A minibinder for ribosomal protein uL6c

The target was large ribosomal subunit protein uL6c from Thalassiosira pseudonana, represented by this sequence: MSRIGKLPIKLPTTVEISHQSDATVQVINVKGKFGSLQRTLPEELKIEQIHNDNGSSLIVSFENQTRTNKSLQGLYRTLINNMVIGVTEQFVIILTLQGVGYRASVQGKSLVLNLGYSHPVEIDIPEGITVEVTQNTTLNIKACDKEQLGLFAAKVRAWRPPEPYKGKGILYKNEQILRKAGKSGKK

The starting design was a minibinder of 63 residues: GILEELAELFYELLDQYDFEGAAFLFVLFYFEVGDDPDATEENYEQLHKMFMDLERKKDAYNQ

Co-folded model of the target and the binder:
């Protein structure tokens, strides 16, 4: 983690960074093709922009080298790097509904899921997230903000986590469900 | 391995009530598992456990 924190963040030429540090507030704004993201940073975090032969980069550091600060340095370096990537190309998560009668649709600003409950599940789609549904079972979820995207996807999946041997639930695209032995005999 | 390191730091931050940091490490874990074609059922079970631990501790803290 601390080794990651020392890696420069490469800035594409299409990305604009503004960094504001007042006596009480440190804020970074990252703007790119697909939008803008903003994040409040700890006062002790240092951000330095450097220019090399191949463009600009950001370096993230802390003045005090405590164990916690080394971990936070890696965290915030990765956080800011993800903001740069997200506004440049967007992140994508694909979820699949598995089960008889399981369906999804987007209705206005809501994701509506039929998951075998007595009522449809309605989940508000936050600003900055785009959800597209194909064949009523595949959710293509896009956002610039990787944290927001991952938490939203996890919230959706938590409504019906996969069952160990039935394959029923809401799954990440490449997720495989282990089937229990003993259910395949002829009777 | 990287998943083990992410989970360890996640729980360190969660114990410190750094929910923003813990949420971010959860998301890194999420993408690492999801992008790995060799990810196991245990990896997805850990992912779900981390999400629930985060949400439960946030709920308890805000009461």
């Amino acid at each position: 983690m601390s080794r990651i924190g020392k890696l420069p963040i490469k800035l594409p030429t299409t990305v604009e960074i503004s960094h504001q540090s007042d006596a009480t507030v440190q804020v970074i704004n990252v703007k790119g093709k697909f939008g803008s993201l903003q994040r409040t940073l700890p006062e002790e975090l240092k951000i330095e922009q450097i220019h090399n032969d191949n463009g600009s980069s950001l370096i993230v550091s802390f003045e005090n080298q405590t164990r916690t600060n080394k971990s936070l340095q890696g965290l915030y370096r990765t956080l800011i790097n993800n903001m740069v990537i997200g506004v440049t190309e967007q992140f994508v998560i694909i979820l699949t509904l598995q089960g008889v009668g399981y369906r999804a649709s987007v209705q206005g600003k809501s994701l509506v899921l039929n998951l075998g409950y007595s009522h449809p599940v309605e989940i508000d789609i936050p600003e900055g997230i785009t959800v597209e549904v194909t064949q009523n079972t595949t959710l293509n979820i896009k956002a610039c903000d990787k944290e927001q995207l991952g938490l939203f996807a996890a919230k959706v999946r938590a409504w019906r986590p996969p069952e160990p041997y039935k394959g029923k639930g809401i799954l990440y695209k490449n997720e495989q469900i282990l089937r229990k032995a003993g259910k395949s005999g002829k009777k | 391995g990287i998943l083990e390191e992410l989970a360890e730091l996640f729980y360190e931050l969660l114990d410190q009530y750094d929910f923003e940091g813990a949420a971010f490490l959860f998301v890194l874990f999420y993408f690492e598992v999801g992008d790995d074609p060799d990810a196991t059922e245990e990896n997805y079970e850990q992912l779900h456990k981390m999400f629930m631990d985060l949400e439960r501790k946030k709920d308890a803290y805000n009461q």

The site centered on the target helix running from K146 to A158. The binder's second helix laid A23, F26 and V27 along it, while F24 reached target L75, T78 and L79. At one end of this binder helix, E20 formed a salt bridge with target R39. Toward the other, Y30 and F31 met target I93, and the backbone of G34 hydrogen-bonded to target N174. The binder's third helix set Y44 against target Y172 and E175, with H48 and F51 around target A158.

All structures and outcomes here were computed rather than measured, so every effect on binding should be read as a prediction. Each variant was made from, and compared with, the working design, meaning the best one up to that point.

The first variant combined G21Y and G34W in the second helix and came out behind in the prediction. Glycine 21 had made no lasting contact, whereas the tyrosine hydrogen-bonded to target R39 and lay against E147 and L151. The tryptophan found no stable partner, and the backbone bond to target N174 disappeared. The binder also sat differently on the target, and neither edit could be blamed alone.

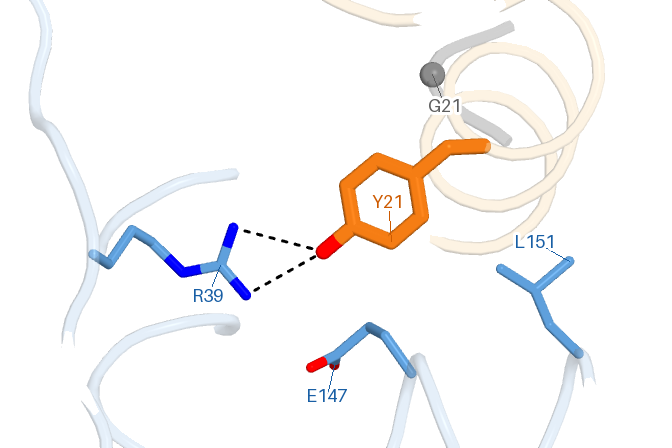
G21Y near target R39, E147 and L151, with the old binder laid onto the new pose; the old side chain is gray, the new one orange and target residues blue. Here and below, any dashes link polar atoms that lie close in one sampled model; the text follows the consensus of the predictions, so the two can differ.

Y44T, in the third helix, was predicted to impair binding severely. The tyrosine had rested against target Y172 and E175, and with threonine the binder could not be placed reliably. A short, branched side chain probably could not span the distance that the ring had covered.

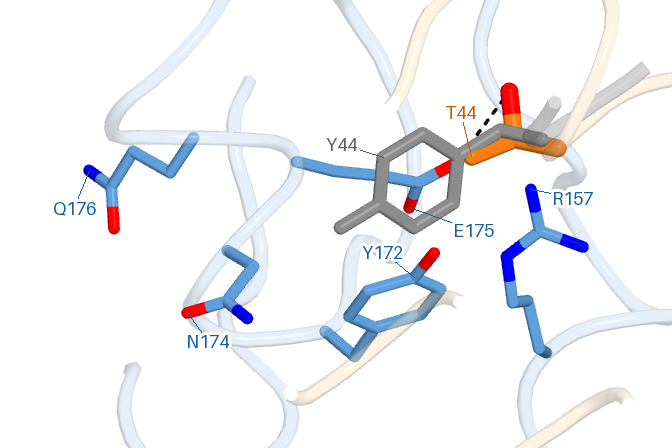
Y44T with target R157, Y172, N174 and E175.

Y44Q was far inferior by the score. Glutamine is longer than threonine and can form hydrogen bonds, yet it too left the binding mode uncertain. This suggested that target Y172 and E175 were better served by a broad aromatic face than by a flexible polar chain.

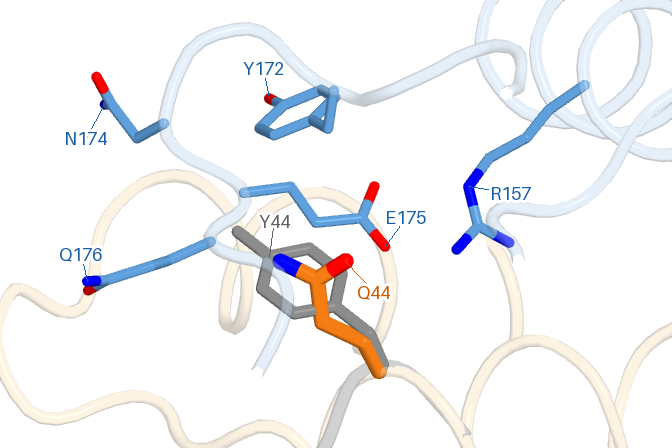
Y44Q laid onto the earlier design's pose, beside target Y172, N174 and E175.

Pairing D18S in a loop with A23D in the second helix was predicted to be very harmful. Binder D18 had no regular partner, but A23 had lain against target L151, and the variant gave no dependable arrangement. The cost of pressing a carboxylate against leucine was a plausible cause, although the loop edit may have contributed.

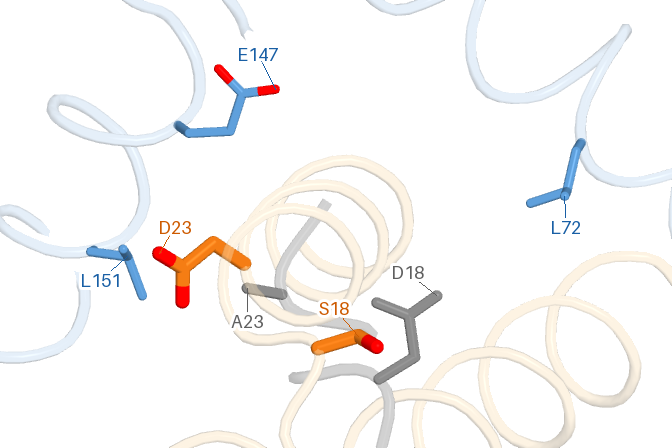
A23D and D18S with target L72, E147 and L151.

G21L was predicted to improve binding. Where glycine had offered no side chain, leucine reached target Y76. The gain may have come from this added nonpolar contact, from leucine's greater tendency to form a helix, or from both. The edit was carried into the working design.

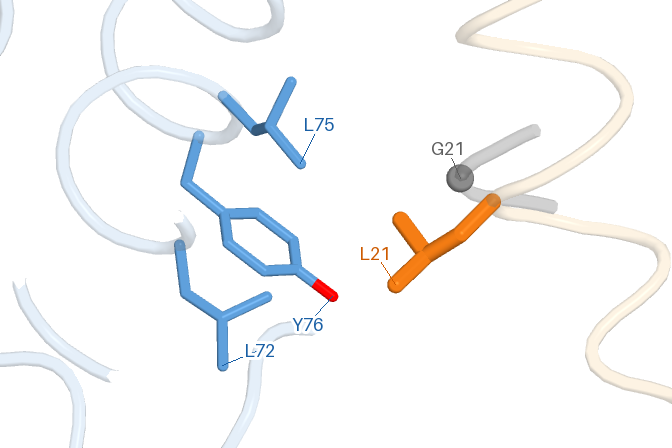
G21L with target L72, L75 and Y76.

With H48I, in the third helix, the design was inferior by the score. Histidine had touched target A158 and P161. Isoleucine kept P161 but exchanged A158 for R157, and binder L28 gained contact with target T78. The flat ring perhaps fitted better than a branched chain, though the contacts gave no clear explanation.

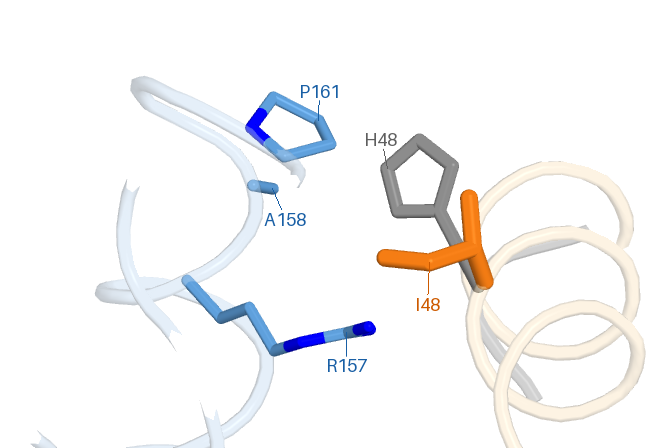
H48I with target R157, A158 and P161.

The variant carrying F24N and F51N was predicted to impair binding. Binder F24 had covered target L75, T78 and L79, while asparagine met L79 and E147. Binder F51 had covered target A154, K155 and A158, while its replacement only grazed A154. The binder shifted, gaining contacts with target S71, T78 and L151, but its V27 left target K146 and its H48 left target A158. Trading two large nonpolar rings for small amides probably cost buried surface, in unknown shares.

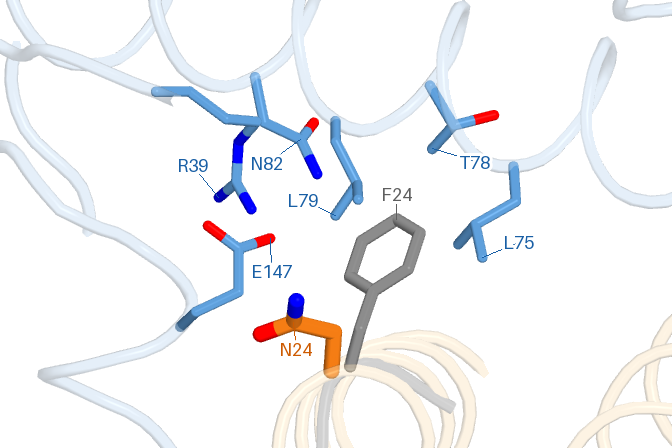
F24N with target L75, T78, L79 and E147.

L9Y in the first helix, together with F51L in the third, came out behind in the prediction. Binder position 9 moved from target L75 to S71, and leucine 51 retained only A154 of the phenylalanine's target partners. Binder L21 gained target L75, and binder E55 formed a salt bridge with target K155, but these did not compensate. Either edit could have weakened the nonpolar packing.

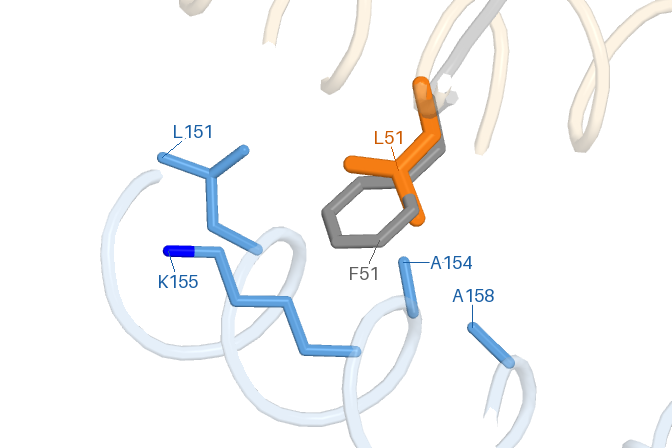
F51L with target L151, A154, K155 and A158.

E20R was predicted to be strongly harmful. The glutamate had formed a salt bridge with target R39, and the arginine stayed close to that same residue. Contact was thus preserved while opposite charges became like charges, making repulsion the likely cause.

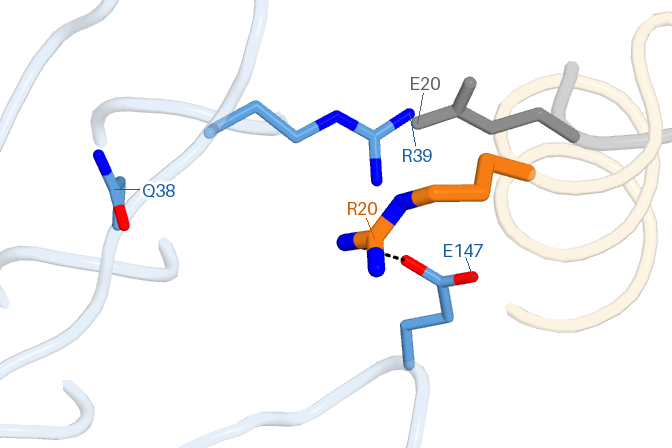
E20R with target Q38, R39 and E147.

L21W with H48W fell far behind in the prediction. Leucine had met target Y76, and histidine had met target A158 and P161, but the variant had no trustworthy placement. One or both tryptophans may have been too bulky for the available space.

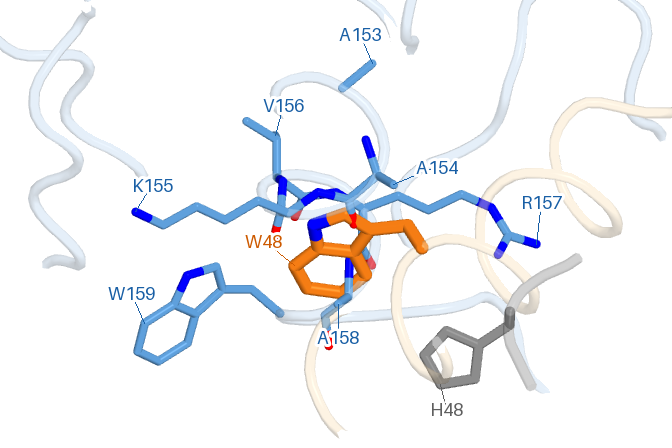
H48W laid onto the earlier design's pose, beside target A154, R157 and A158.

The combination of F24Y and F51D was predicted to impair binding greatly. Tyrosine 24 kept target L79 but left L75 and T78 for E147 and a hydrogen bond to R39. Aspartate 51 held none of the contacts with target A154, K155 and A158. As the binder shifted, its L28 reached target T78, while its F26, V27 and H48 lost target L151, K146 and A158, respectively. Losing the ring at 51 again seemed costly, but its effect was not isolated.

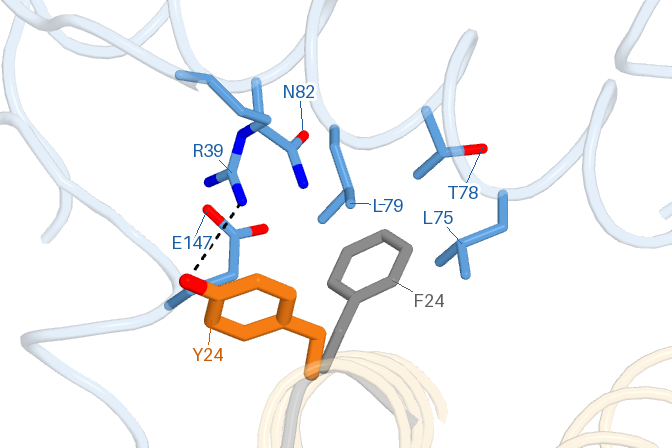
F24Y with target R39, L75, T78, L79 and E147.

By the score, V27Y was far inferior. Valine had nestled against target K146, E147 and G150, and with tyrosine no convincing complex emerged. A glycine on the face of a target helix lets a partner approach closely, which probably left too little room for a large ring.

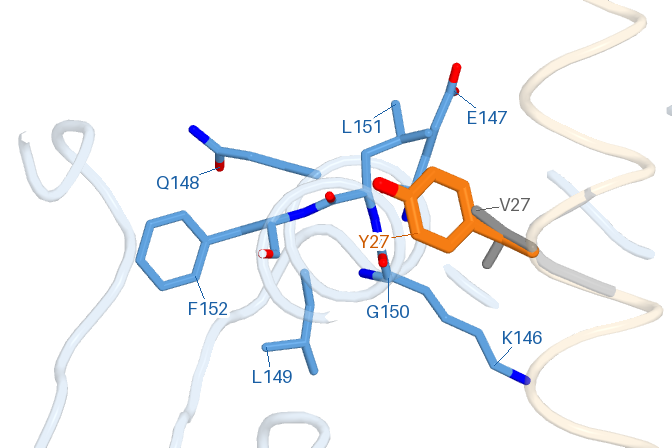
V27Y laid onto the earlier design's pose, beside target K146, E147 and G150.

F31P in the second helix and E41H in the third were together predicted to be very harmful. Phenylalanine had rested on target I93 and K146, whereas proline scarcely reached K146. Position 41 remained peripheral, brushing target P162 and Q176 in place of P164 and L178, and binder H48 lost target P161. Proline was the likelier culprit, since it removed a ring and tends to disrupt helices, but it was not tested alone.

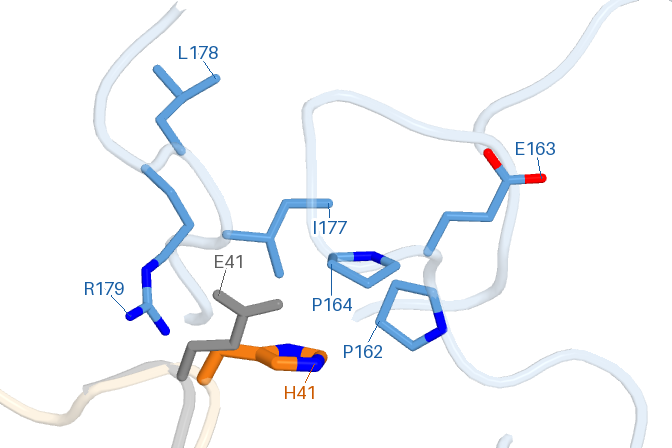
E41H with target P162, P164 and L178.

V27N came out far behind in the prediction. Asparagine touched target E147 and hydrogen-bonded to its backbone, but gave up valine's contacts with K146 and G150. The new bond apparently did not repay the lost packing and the cost of drawing an amide out of water. Taken with V27Y, this pointed to a position suited to something both compact and nonpolar.

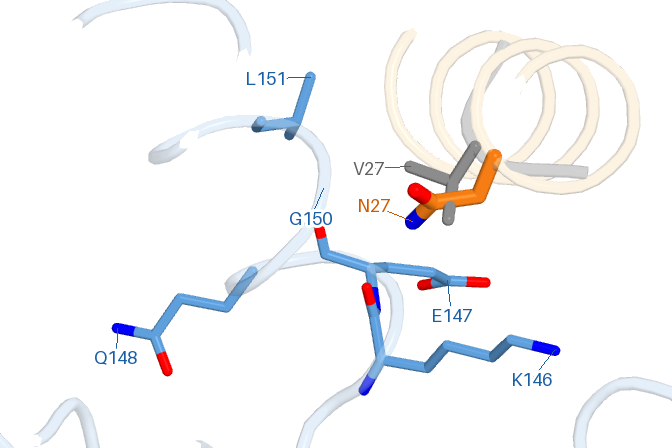
V27N with target K146, E147 and G150.

F24M was predicted to be harmless, leaving binding about the same. Methionine kept target L79 and exchanged L75 and T78 for R39 and E147, while binder L28 took up T78. A flexible nonpolar chain thus seemed able to stand in for the ring. With no clear gain, the working design kept F24.

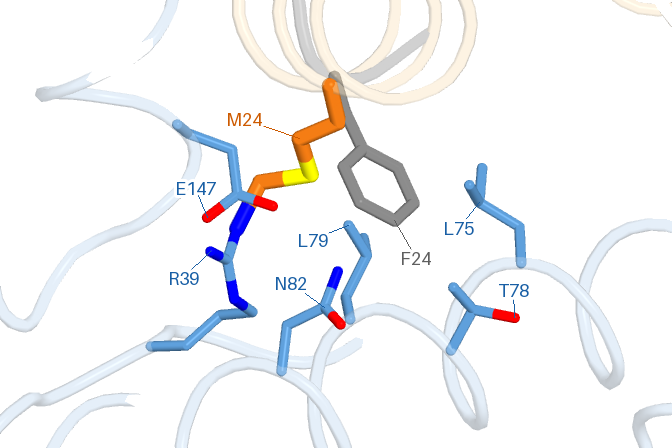
F24M with target R39, L75, T78, L79 and E147.

The variant with L25V in the second helix and L54Y in the third was superior by the score. Valine preserved leucine's contact with target L75. Tyrosine 54 settled against target L151, which the leucine there had only skimmed, and binder E41 gained contact with target L178. Fuller coverage of L151 was a reasonable explanation, though the credit belonged to the pair. Both edits entered the working design.

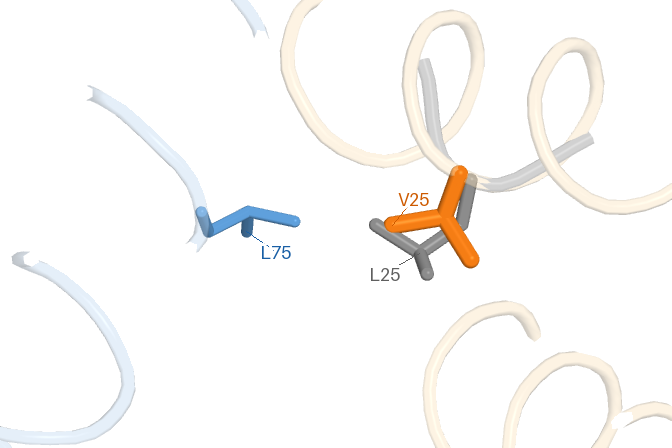
L25V with target L75.

Y44R was predicted to impair binding sharply. In the working design, the tyrosine lay against target Y172 and E175 and also hydrogen-bonded to the E175 backbone. Arginine reached both residues but lacked that bond. Binder G34 also lost its bond to target N174, and binder E41 parted from target L178. As with glutamine, a flexible polar chain appeared a poor substitute for the shape of tyrosine.

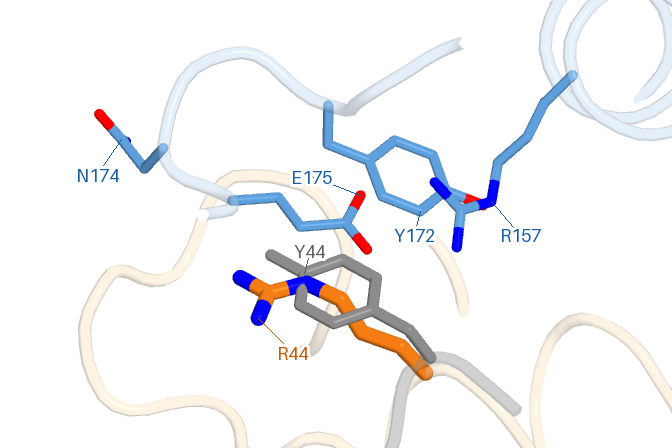
Y44R with target R157, Y172, N174 and E175.

Y30E, in the second helix, came out far ahead in the prediction. Tyrosine had contacted target I93, A153 and Y172. Glutamate instead lay against target G150 and Y172 and hydrogen-bonded to Y172, while binder E41 lost target L178. A carboxylate is a good acceptor for a tyrosine hydroxyl, and the slimmer side chain may also have fitted more easily beside the target helix. The edit was kept.

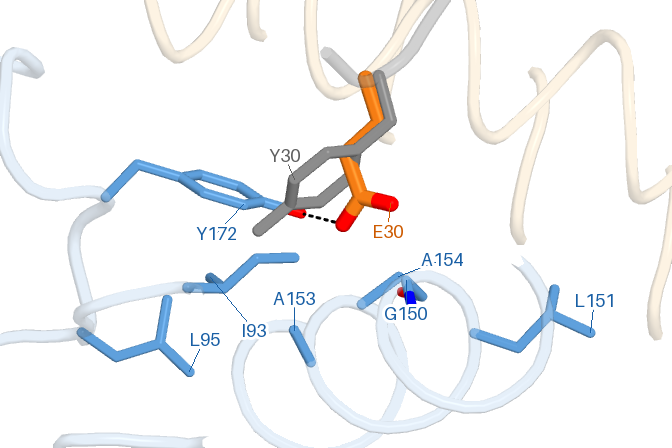
Y30E with target I93, G150, A153 and Y172.

The best design overall therefore carried G21L, L25V, Y30E and L54Y. It was far superior to the start by the score, and its interface was modeled with confidence. Its sequence was: GILEELAELFYELLDQYDFELAAFVFVLFEFEVGDDPDATEENYEQLHKMFMDYERKKDAYNQ

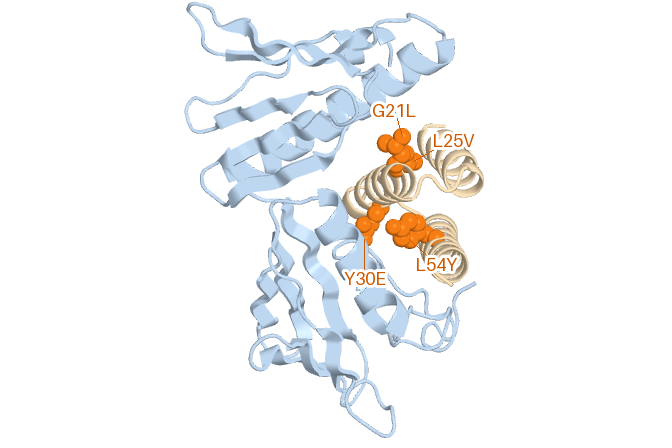
The whole final complex, with the target pale blue, the binder pale orange and the side chains that differ from the start as orange spheres.

For this target, the predictions favored close nonpolar packing along the helix from K146 to A158, supported by a few well-matched polar groups. A compact valine at binder position 27 suited the surface around target G150. Binder F26, F51 and Y54 between them covered target L151 and A154, binder F31 met target I93 and K146, and histidine was preferred to isoleucine at binder position 48. On the neighboring target helix, L75, Y76 and L79 were served by nonpolar binder residues at 9, 21 and 24, with phenylalanine and methionine about equal at 24. The favored polar pairings were binder E20 with target R39, binder E30 with target Y172, and the backbone of binder G34 with target N174. At binder position 44, tyrosine far outperformed every replacement tried.

The predictions argued most clearly against a positive charge at binder position 20, a bulky or polar side chain at 27, and the loss of tyrosine at 44. On the weaker evidence of paired edits, they also disfavored aspartate at 23, proline at 31, smaller or polar residues at 51, large aromatic residues at 21, and tryptophan at 34 or 48.